Side-chain swaps in a minibinder for a response regulator

The target is a Pseudomonadota response regulator with CheY-like receiver, AAA-type ATPase and DNA-binding domains.

Target sequence, which may cover just one domain: MINVLIVDDDELFRAMLEEMVRREGYQVRAVTNGNEALLAIARQPPDLIITDILMPEKDGIELIAELAQRDSRIPIIAVSGGRRAISLEFNLESAALMGVRATLPKPFTRDALRRAIAEALQ

Starting binder: QKKKVKRLFKKIIPLYRKFKRVVKKIESKGKNEDDEKELYSLQKKLIKLIKEFVKERRRDRRQ

Modelled complex:
């Protein structure tokens, strides 16, 4: 059974995404920031991480870099927020350079999510 | 080597956090020429370090 870890600080979006992923037939856990994500990964490595890029405290870029520094092979999908931050282009470039398998701008459809997950798991 | 990757990581994270602070300052206070110059400088430094970090990580993985 494929296990997905969701990292997103927005309570409403996080709950929605968790339900969408669960409906695709995956086991899912959800946490709210990069520090919680690292703890969850240490307890039970997921098969896939879906993380928001911009979060308070340890954000998605810091999480991606930490996992890369630890030589993690877990595929990552980065999710960009709905509001355009002035750093968005830089953050997307940085995530791509560090090897995330896909990026998804919020909001996204179930079909876009399904395709991104399938590609990341290949 | 693993030491090089860790050393680069330790340079990237504080610089990235400084970058985030500059972004937040610009978003809250609005346009400022000195802050925008600093943002551009930080972006250039970070991209260079990230590319080096990824290159060194690739070398370690292939070993």
């Amino acid at each position: 059974m494929i296990n997905v870890l969701i990292v997103d600080d927005d309570e409403l979006f996080r709950a929605m995404l968790e339900e969408m992923v669960r409906r695709e037939g995956y086991q899912v856990r959800a946490v709210t920031n990069g520090n919680e994500a690292l703890l969850a990964i240490a307890r039970q490595p997921p098969d896939l991480i879906i993380t928001d890029i911009l979060m308070p405290e340890k954000d998605g870029i810091e999480l991606i870099a930490e996992l890369a520094q630890r030589d993690s092979r877990i595929p990552i999908i980065a999710v960009s927020g709905g509001r355009r931050a002035i750093s968005l282009e830089f953050n997307l470039e940085s995530a791509a350079l560090m090897g995330v398998r896909a990026t998804l701008p919020k909001p996204f459809t179930r079909d876009a999510l399904r395709r991104a997950i399938a590609e990341a798991l290949q | 080597q693993k030491k090089k990757v860790k050393r680069l990581f330790k340079k990237i994270i504080p610089l990235y956090r400084k970058f985030k602070r500059v972004v937040k300052k610009i978003e809250s206070k609005g346009k400022n020429e000195d802050d925008e110059k600093e943002l551009y400088s930080l972006q250039k430094k970070l991209i260079k370090l990230i590319k080096e970090f990824v290159k060194e990580r690739r070398r370690d993985r292939r070993q």

All structures and outcomes here are computational predictions, not measurements.

1. Q: The binder's Lys6, Ile13, Val23 and Gln43 touch target Gln69 (faintly), Glu62, Ile86/Ser87 and Phe90, respectively. How does K6G/I13L/V23I/Q43M stack up against the parent sequence, the best design so far?

A: Far behind in predicted binding. No reliable pose emerges, so the cause is unclear, though glycine may destabilize the first helix.

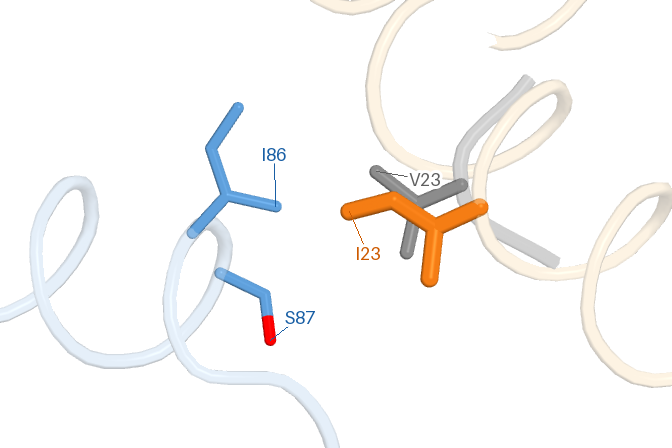
V23I beside target Ile86 and Ser87, with the old side chain gray, the new one orange and target residues blue. The close-ups each come from a single predicted structure, whose polar contacts are dashed; the text follows the consensus of the predictions, so the two can differ.

2. Q: Binder Lys6 grazes target Gln69, Glu27 hydrogen-bonds to Ile86's backbone, Gln43 contacts Phe90, and Arg57 bonds to Asp71 and the Ala68 and Ser72 backbones. Is K6Q/E27F/Q43L/R57I better, worse or equivalent?

A: A much worse predicted binder, with uncertain placement. Lost polar bonds might contribute, but no swap is isolated.

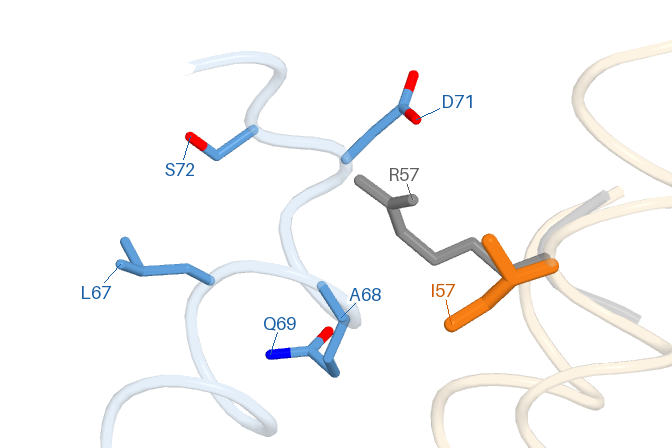
R57I near target Ala68, Asp71 and Ser72.

3. Q: Binder Gln43 rests on target Phe90, and Arg61 on the like-charged Arg73. How would Q43E/R61L change engagement?

A: Predicted engagement weakens sharply, leaving no trustworthy pose. Removing a possible charge repulsion is apparently not enough.

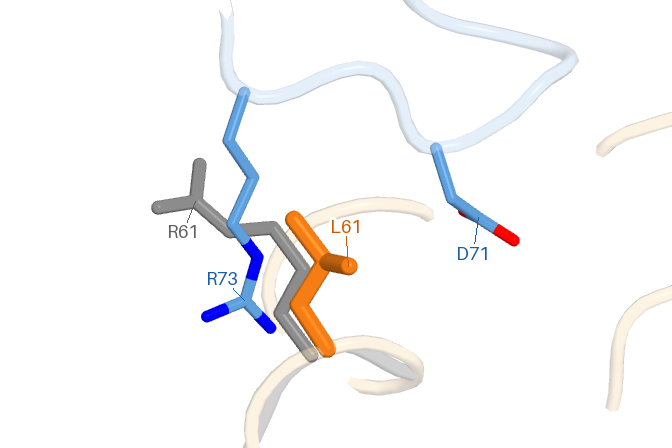
R61L near target Asp71 and Arg73.

4. Q: Binder Lys20 salt-bridges target Asp59 and Glu62, Val23 and Glu27 contact Ile86, and Leu46 meets Phe90. Does K20G/V23S/E27K/L46F leave binding better or worse?

A: Far worse, the prediction says, with no dependable pose. Glycine cannot pair with the target's acids, one plausible cost.

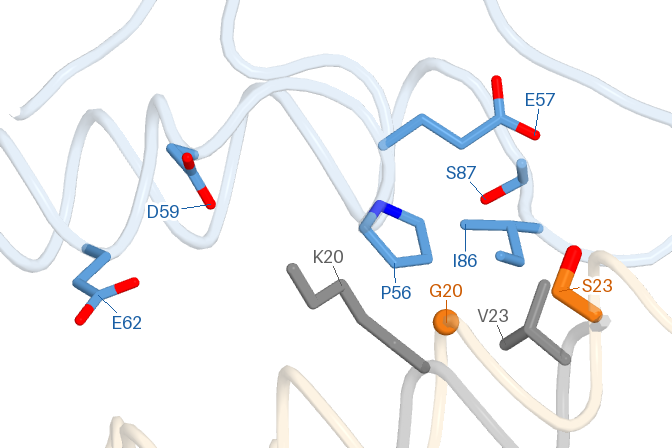
K20G and V23S near target Asp59, Glu62, Ile86 and Ser87.

5. Q: Binder Ile26 lies against target Ile86, and Arg61 against Arg73. Does I26F/R61Y bring stronger binding?

A: No, predicted binding weakens greatly. The rings may fit poorly, but the pose is too uncertain to tell.

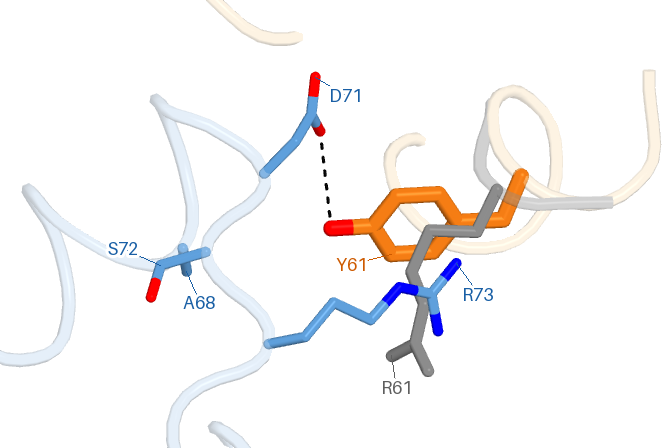
R61Y near target Asp71 and Arg73.

6. Q: Binder Ile26 and Glu27 both contact target Ile86. How does I26W/E27D stack up against the parent sequence?

A: Far behind in the model, without a credible pose. Tryptophan may crowd the site, or the shorter aspartate may miss the target backbone.

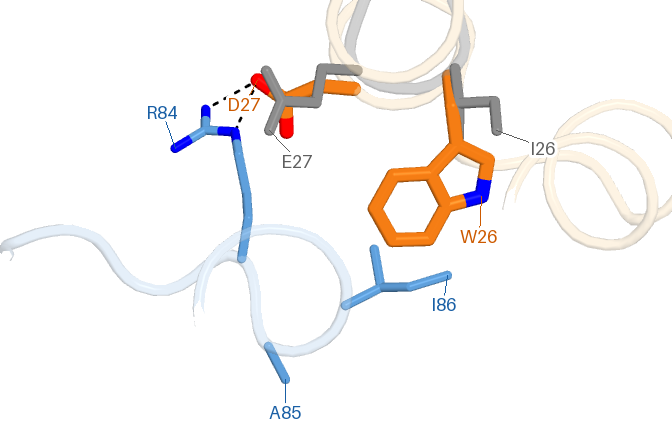
E27D and I26W near target Arg84, Ala85 and Ile86.

7. Q: Binder Ile12 has no consistent contact, while Arg57 touches target Ala68, Asp71 and Ser72. Is I12F/R57I better, worse or equivalent?

A: A better predicted binder, and both swaps enter the parent sequence. Phe12 reaches target Ile61 and Ala65, and Ile57 keeps only Ala68. Binder Ile50 gains target Ser94 and Phe53 gains Ala65, while Tyr16 loses Phe90. Added nonpolar packing plausibly outweighs the lost polar bonds, though neither swap is tested alone.

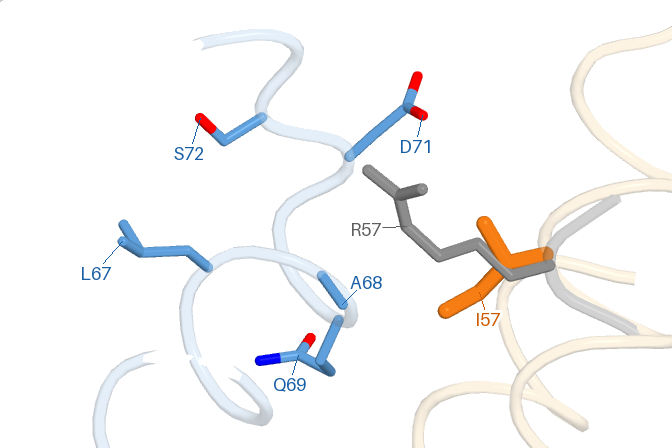
R57I near target Ala68, Gln69 and Asp71.

8. Q: Binder Glu27 touches target Ile86, and Leu46 touches Phe90. How would E27N/L46Y change engagement?

A: Modelled engagement weakens greatly. Asn27 shifts to target Arg84, and Tyr46 adds a hydrogen bond to Ser94. However, binder Ile47 loses target Glu93 and Lys51 loses Leu97, suggesting that the larger ring displaces the second helix.

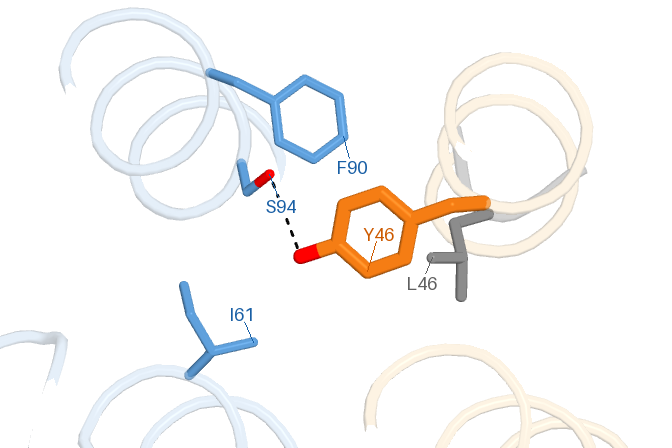
L46Y near target Ile61, Phe90 and Ser94.

9. Q: Binder Phe9 covers target Ala65, Glu66 and Gln69, Tyr16 contacts Asp59, Ile61 and Glu62, Gln43 meets Phe90, and Val54 meets Met98. Does F9N/Y16N/Q43V/V54I leave binding better or worse?

A: Much worse by prediction, with no reliable pose. Replacing broad rings with small polar groups probably sacrifices packing.

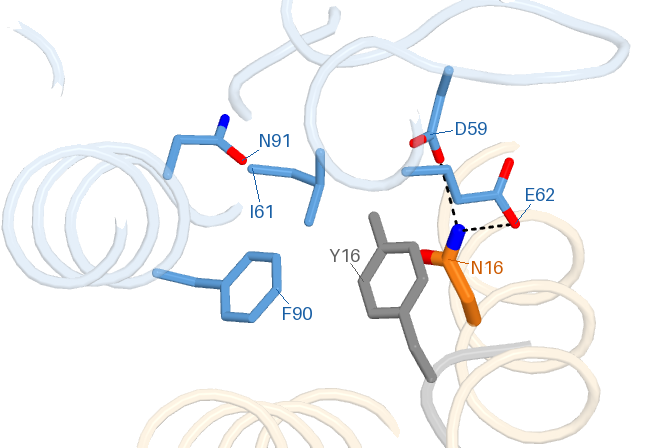
Y16N near target Asp59, Ile61 and Glu62.

10. Q: Binder Tyr16 and Lys20 engage target Asp59 and Glu62, Phe19 contacts Ser87 and Phe90, and Leu39 brushes Ile86. Does Y16N/F19W/K20Y/L39E bring stronger binding?

A: No, computed binding falls steeply. Trp19 and Tyr20 reach target Leu54, and Glu39 pairs with Arg84. Asn16 retains only its hydrogen bond to target Asp59, and position 20 loses its salt bridges. The new contacts seem not to repay these losses.

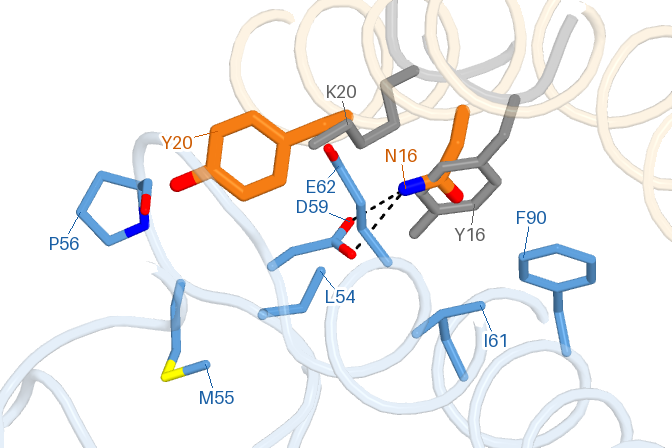
K20Y and Y16N near target Leu54, Asp59, Ile61 and Glu62.

11. Q: Binder Val5 touches target Gln69 and Phe19 touches Ser87 and Phe90, while Asp34 and Asp60 lack steady partners. How does V5I/F19H/D34K/D60Y stack up?

A: Ahead in predicted binding, so it becomes the parent sequence. Ile5 keeps target Gln69, His19 keeps Phe90, Tyr60 reaches Asp71, and Lys34 stays unpaired. Binder Tyr16 regains target Phe90, while Val23 loosens from Ser87. Replacing an acid near target Asp71 may help, but the credit cannot be divided.

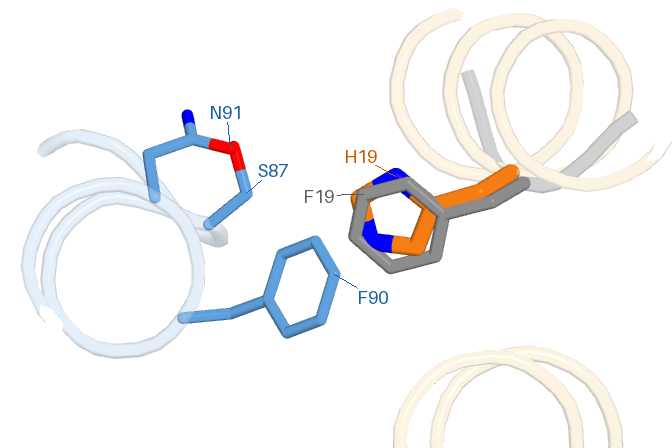
F19H near target Ser87, Phe90 and Asn91.

12. Q: Binder Lys6 grazes target Gln69, Phe9 covers Ala65, Glu66 and Gln69, Tyr16 spans Asp59, Ile61, Glu62 and Phe90, and Lys20 pairs with Asp59 and Glu62. Is K6Y/F9Y/Y16H/K20R better, worse or equivalent?

A: About equivalent in the prediction, and the parent sequence stays. Tyr6 rests on target Gln69, Tyr9 adds a hydrogen bond to Glu66, His16 loses only Phe90, and Arg20 keeps the salt bridges. Preserving rings and charge probably preserves the fit.

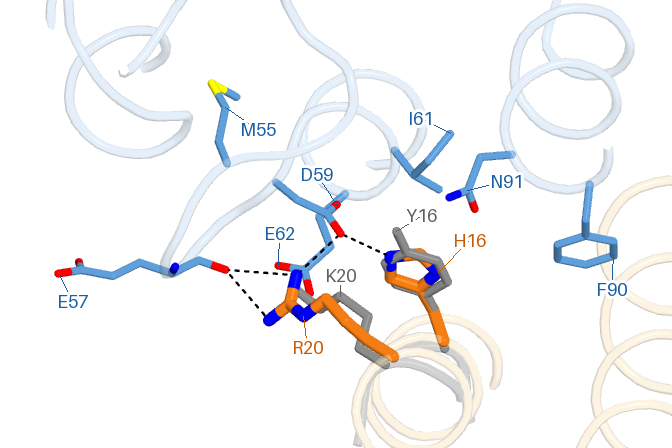
Y16H and K20R near target Glu57, Asp59, Ile61 and Glu62.

13. Q: Binder Ile13 touches target Glu62, which Arg17 salt-bridges while lying near the like-charged Lys58. How would I13M/R17K change engagement?

A: Predicted engagement is essentially unchanged, so neither swap is kept. Met13 still contacts target Glu62, but Lys17 only brushes it. Losing the repulsion may offset losing the salt bridge.

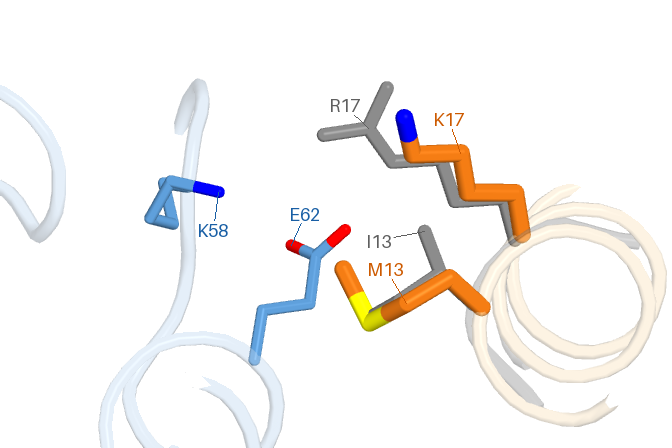
R17K and I13M near target Lys58 and Glu62.

14. Q: Binder Phe9 and Phe12 share target Ala65, Phe12 and Tyr16 share Ile61, Tyr16 hydrogen-bonds to Asp59, and Val23 skims Ile86 and Ser87. Does F9W/F12Q/Y16W/V23I leave binding better or worse?

A: Far worse, as modelled. Trp9 holds its contacts and Ile23 meets target Ser87, but Gln12 scarcely touches the target and Trp16 loses Asp59. Binder Ile13, Arg17 and Lys20 also lose interactions with target Glu62, suggesting a poorly seated first helix.

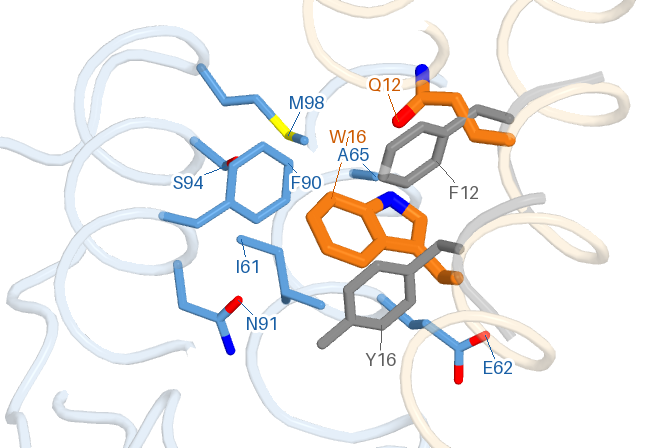
Y16W and F12Q near target Ile61, Glu62, Ala65 and Phe90.

15. Q: Binder Ile13, Leu46 and Val54 touch target Glu62, Phe90 and Met98, respectively, while Arg61 now bonds to Asp71 and Ser72 beside Arg73. Does I13K/L46V/V54F/R61E bring stronger binding?

A: No, predicted binding is far weaker. Val46 keeps target Phe90, Phe54 adds Ile64 and Ala68, and Glu61 trades its bonds for a salt bridge to Arg73. Lys13 finds no partner, while binder Ile5 loses target Gln69 and Tyr16 loses Phe90. The bulkier Phe54 may shift the binder.

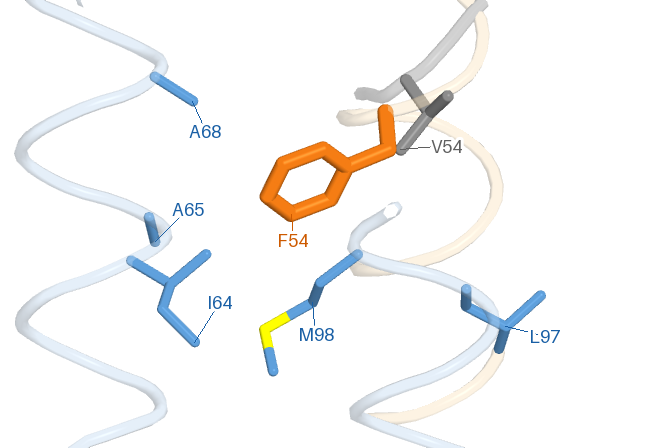
V54F near target Ile64, Ala68 and Met98.

16. Q: Binder Tyr16 spans target Asp59, Ile61, Glu62 and Phe90, and Arg61 salt-bridges Asp71. How does Y16R/R61D stack up?

A: Behind in predicted binding. Arg16 pairs with target Asp59 and hydrogen-bonds to Asn91 but loses Phe90. Asp61 sits near target Asp71, so attraction turning into repulsion is a likely cost.

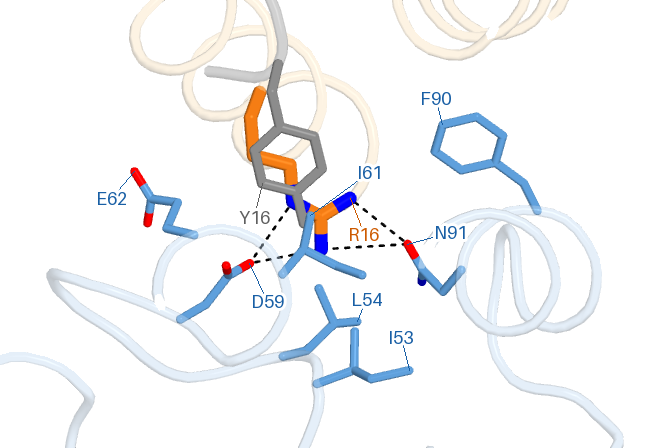
Y16R near target Asp59, Ile61, Phe90 and Asn91.

17. Q: Binder Lys2 grazes target Gln69, and Arg17 salt-bridges Glu62 near Lys58. Is K2R/R17K better, worse or equivalent?

A: Roughly equivalent by prediction, so the parent sequence stands. Arg2 hydrogen-bonds to the backbone of target Gln69, while Lys17 again only brushes Glu62. The salt bridge from position 17 seems dispensable.

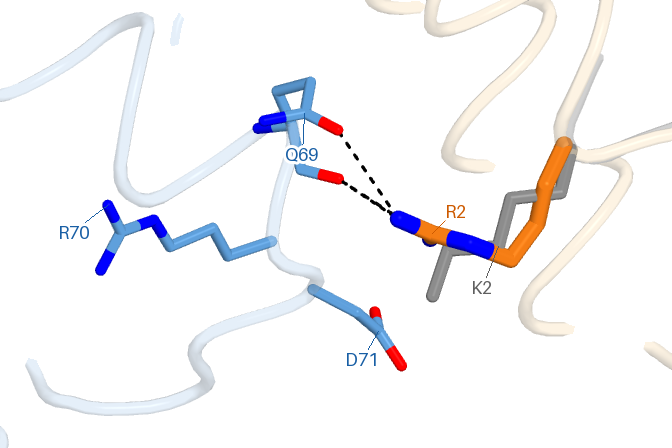
K2R near target Gln69, Arg70 and Asp71.

The best design comes from round 11 and carries V5I, I12F, F19H, D34K, R57I and D60Y. It has a confidently modelled interface and is predicted to bind better than the start.

Final binder: QKKKIKRLFKKFIPLYRKHKRVVKKIESKGKNEKDEKELYSLQKKLIKLIKEFVKEIRRYRRQ

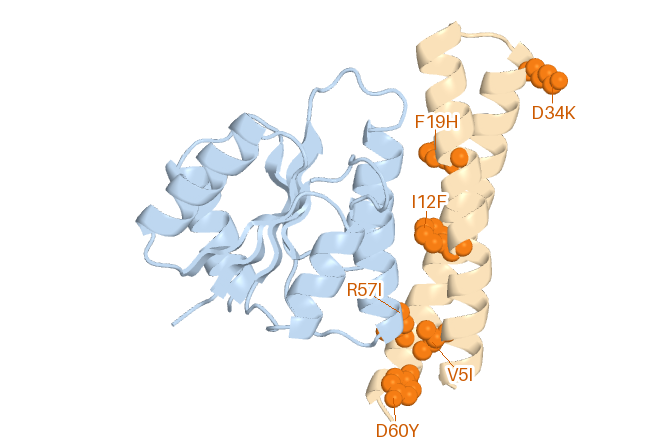
The final complex, with the target pale blue, the binder pale orange and the changed side chains as orange spheres.

The predictions favor rings at binder positions 9, 12 and 16, covering the target from Asp59 to Gln69. Position 9 accepts Phe or Tyr, Phe12 suits target Ile61 and Ala65, and position 16 does best with Tyr or His, which both pack and hydrogen-bond to target Asp59. Binder position 20 favors Lys or Arg against target Asp59 and Glu62, while Arg61 complements target Asp71. On the second helix, aliphatic residues at 46, 47, 50, 54 and 57 suit target Phe90, Leu97, Met98 and Ala68.

The predictions disfavor small polar residues in place of those rings, aromatics at binder positions 26, 46 and 54, and losing the positive charge at 20 or 61. Every variant replacing binder Glu27 or Gln43 also fared badly. Because swaps always came in groups, these preferences remain inferences.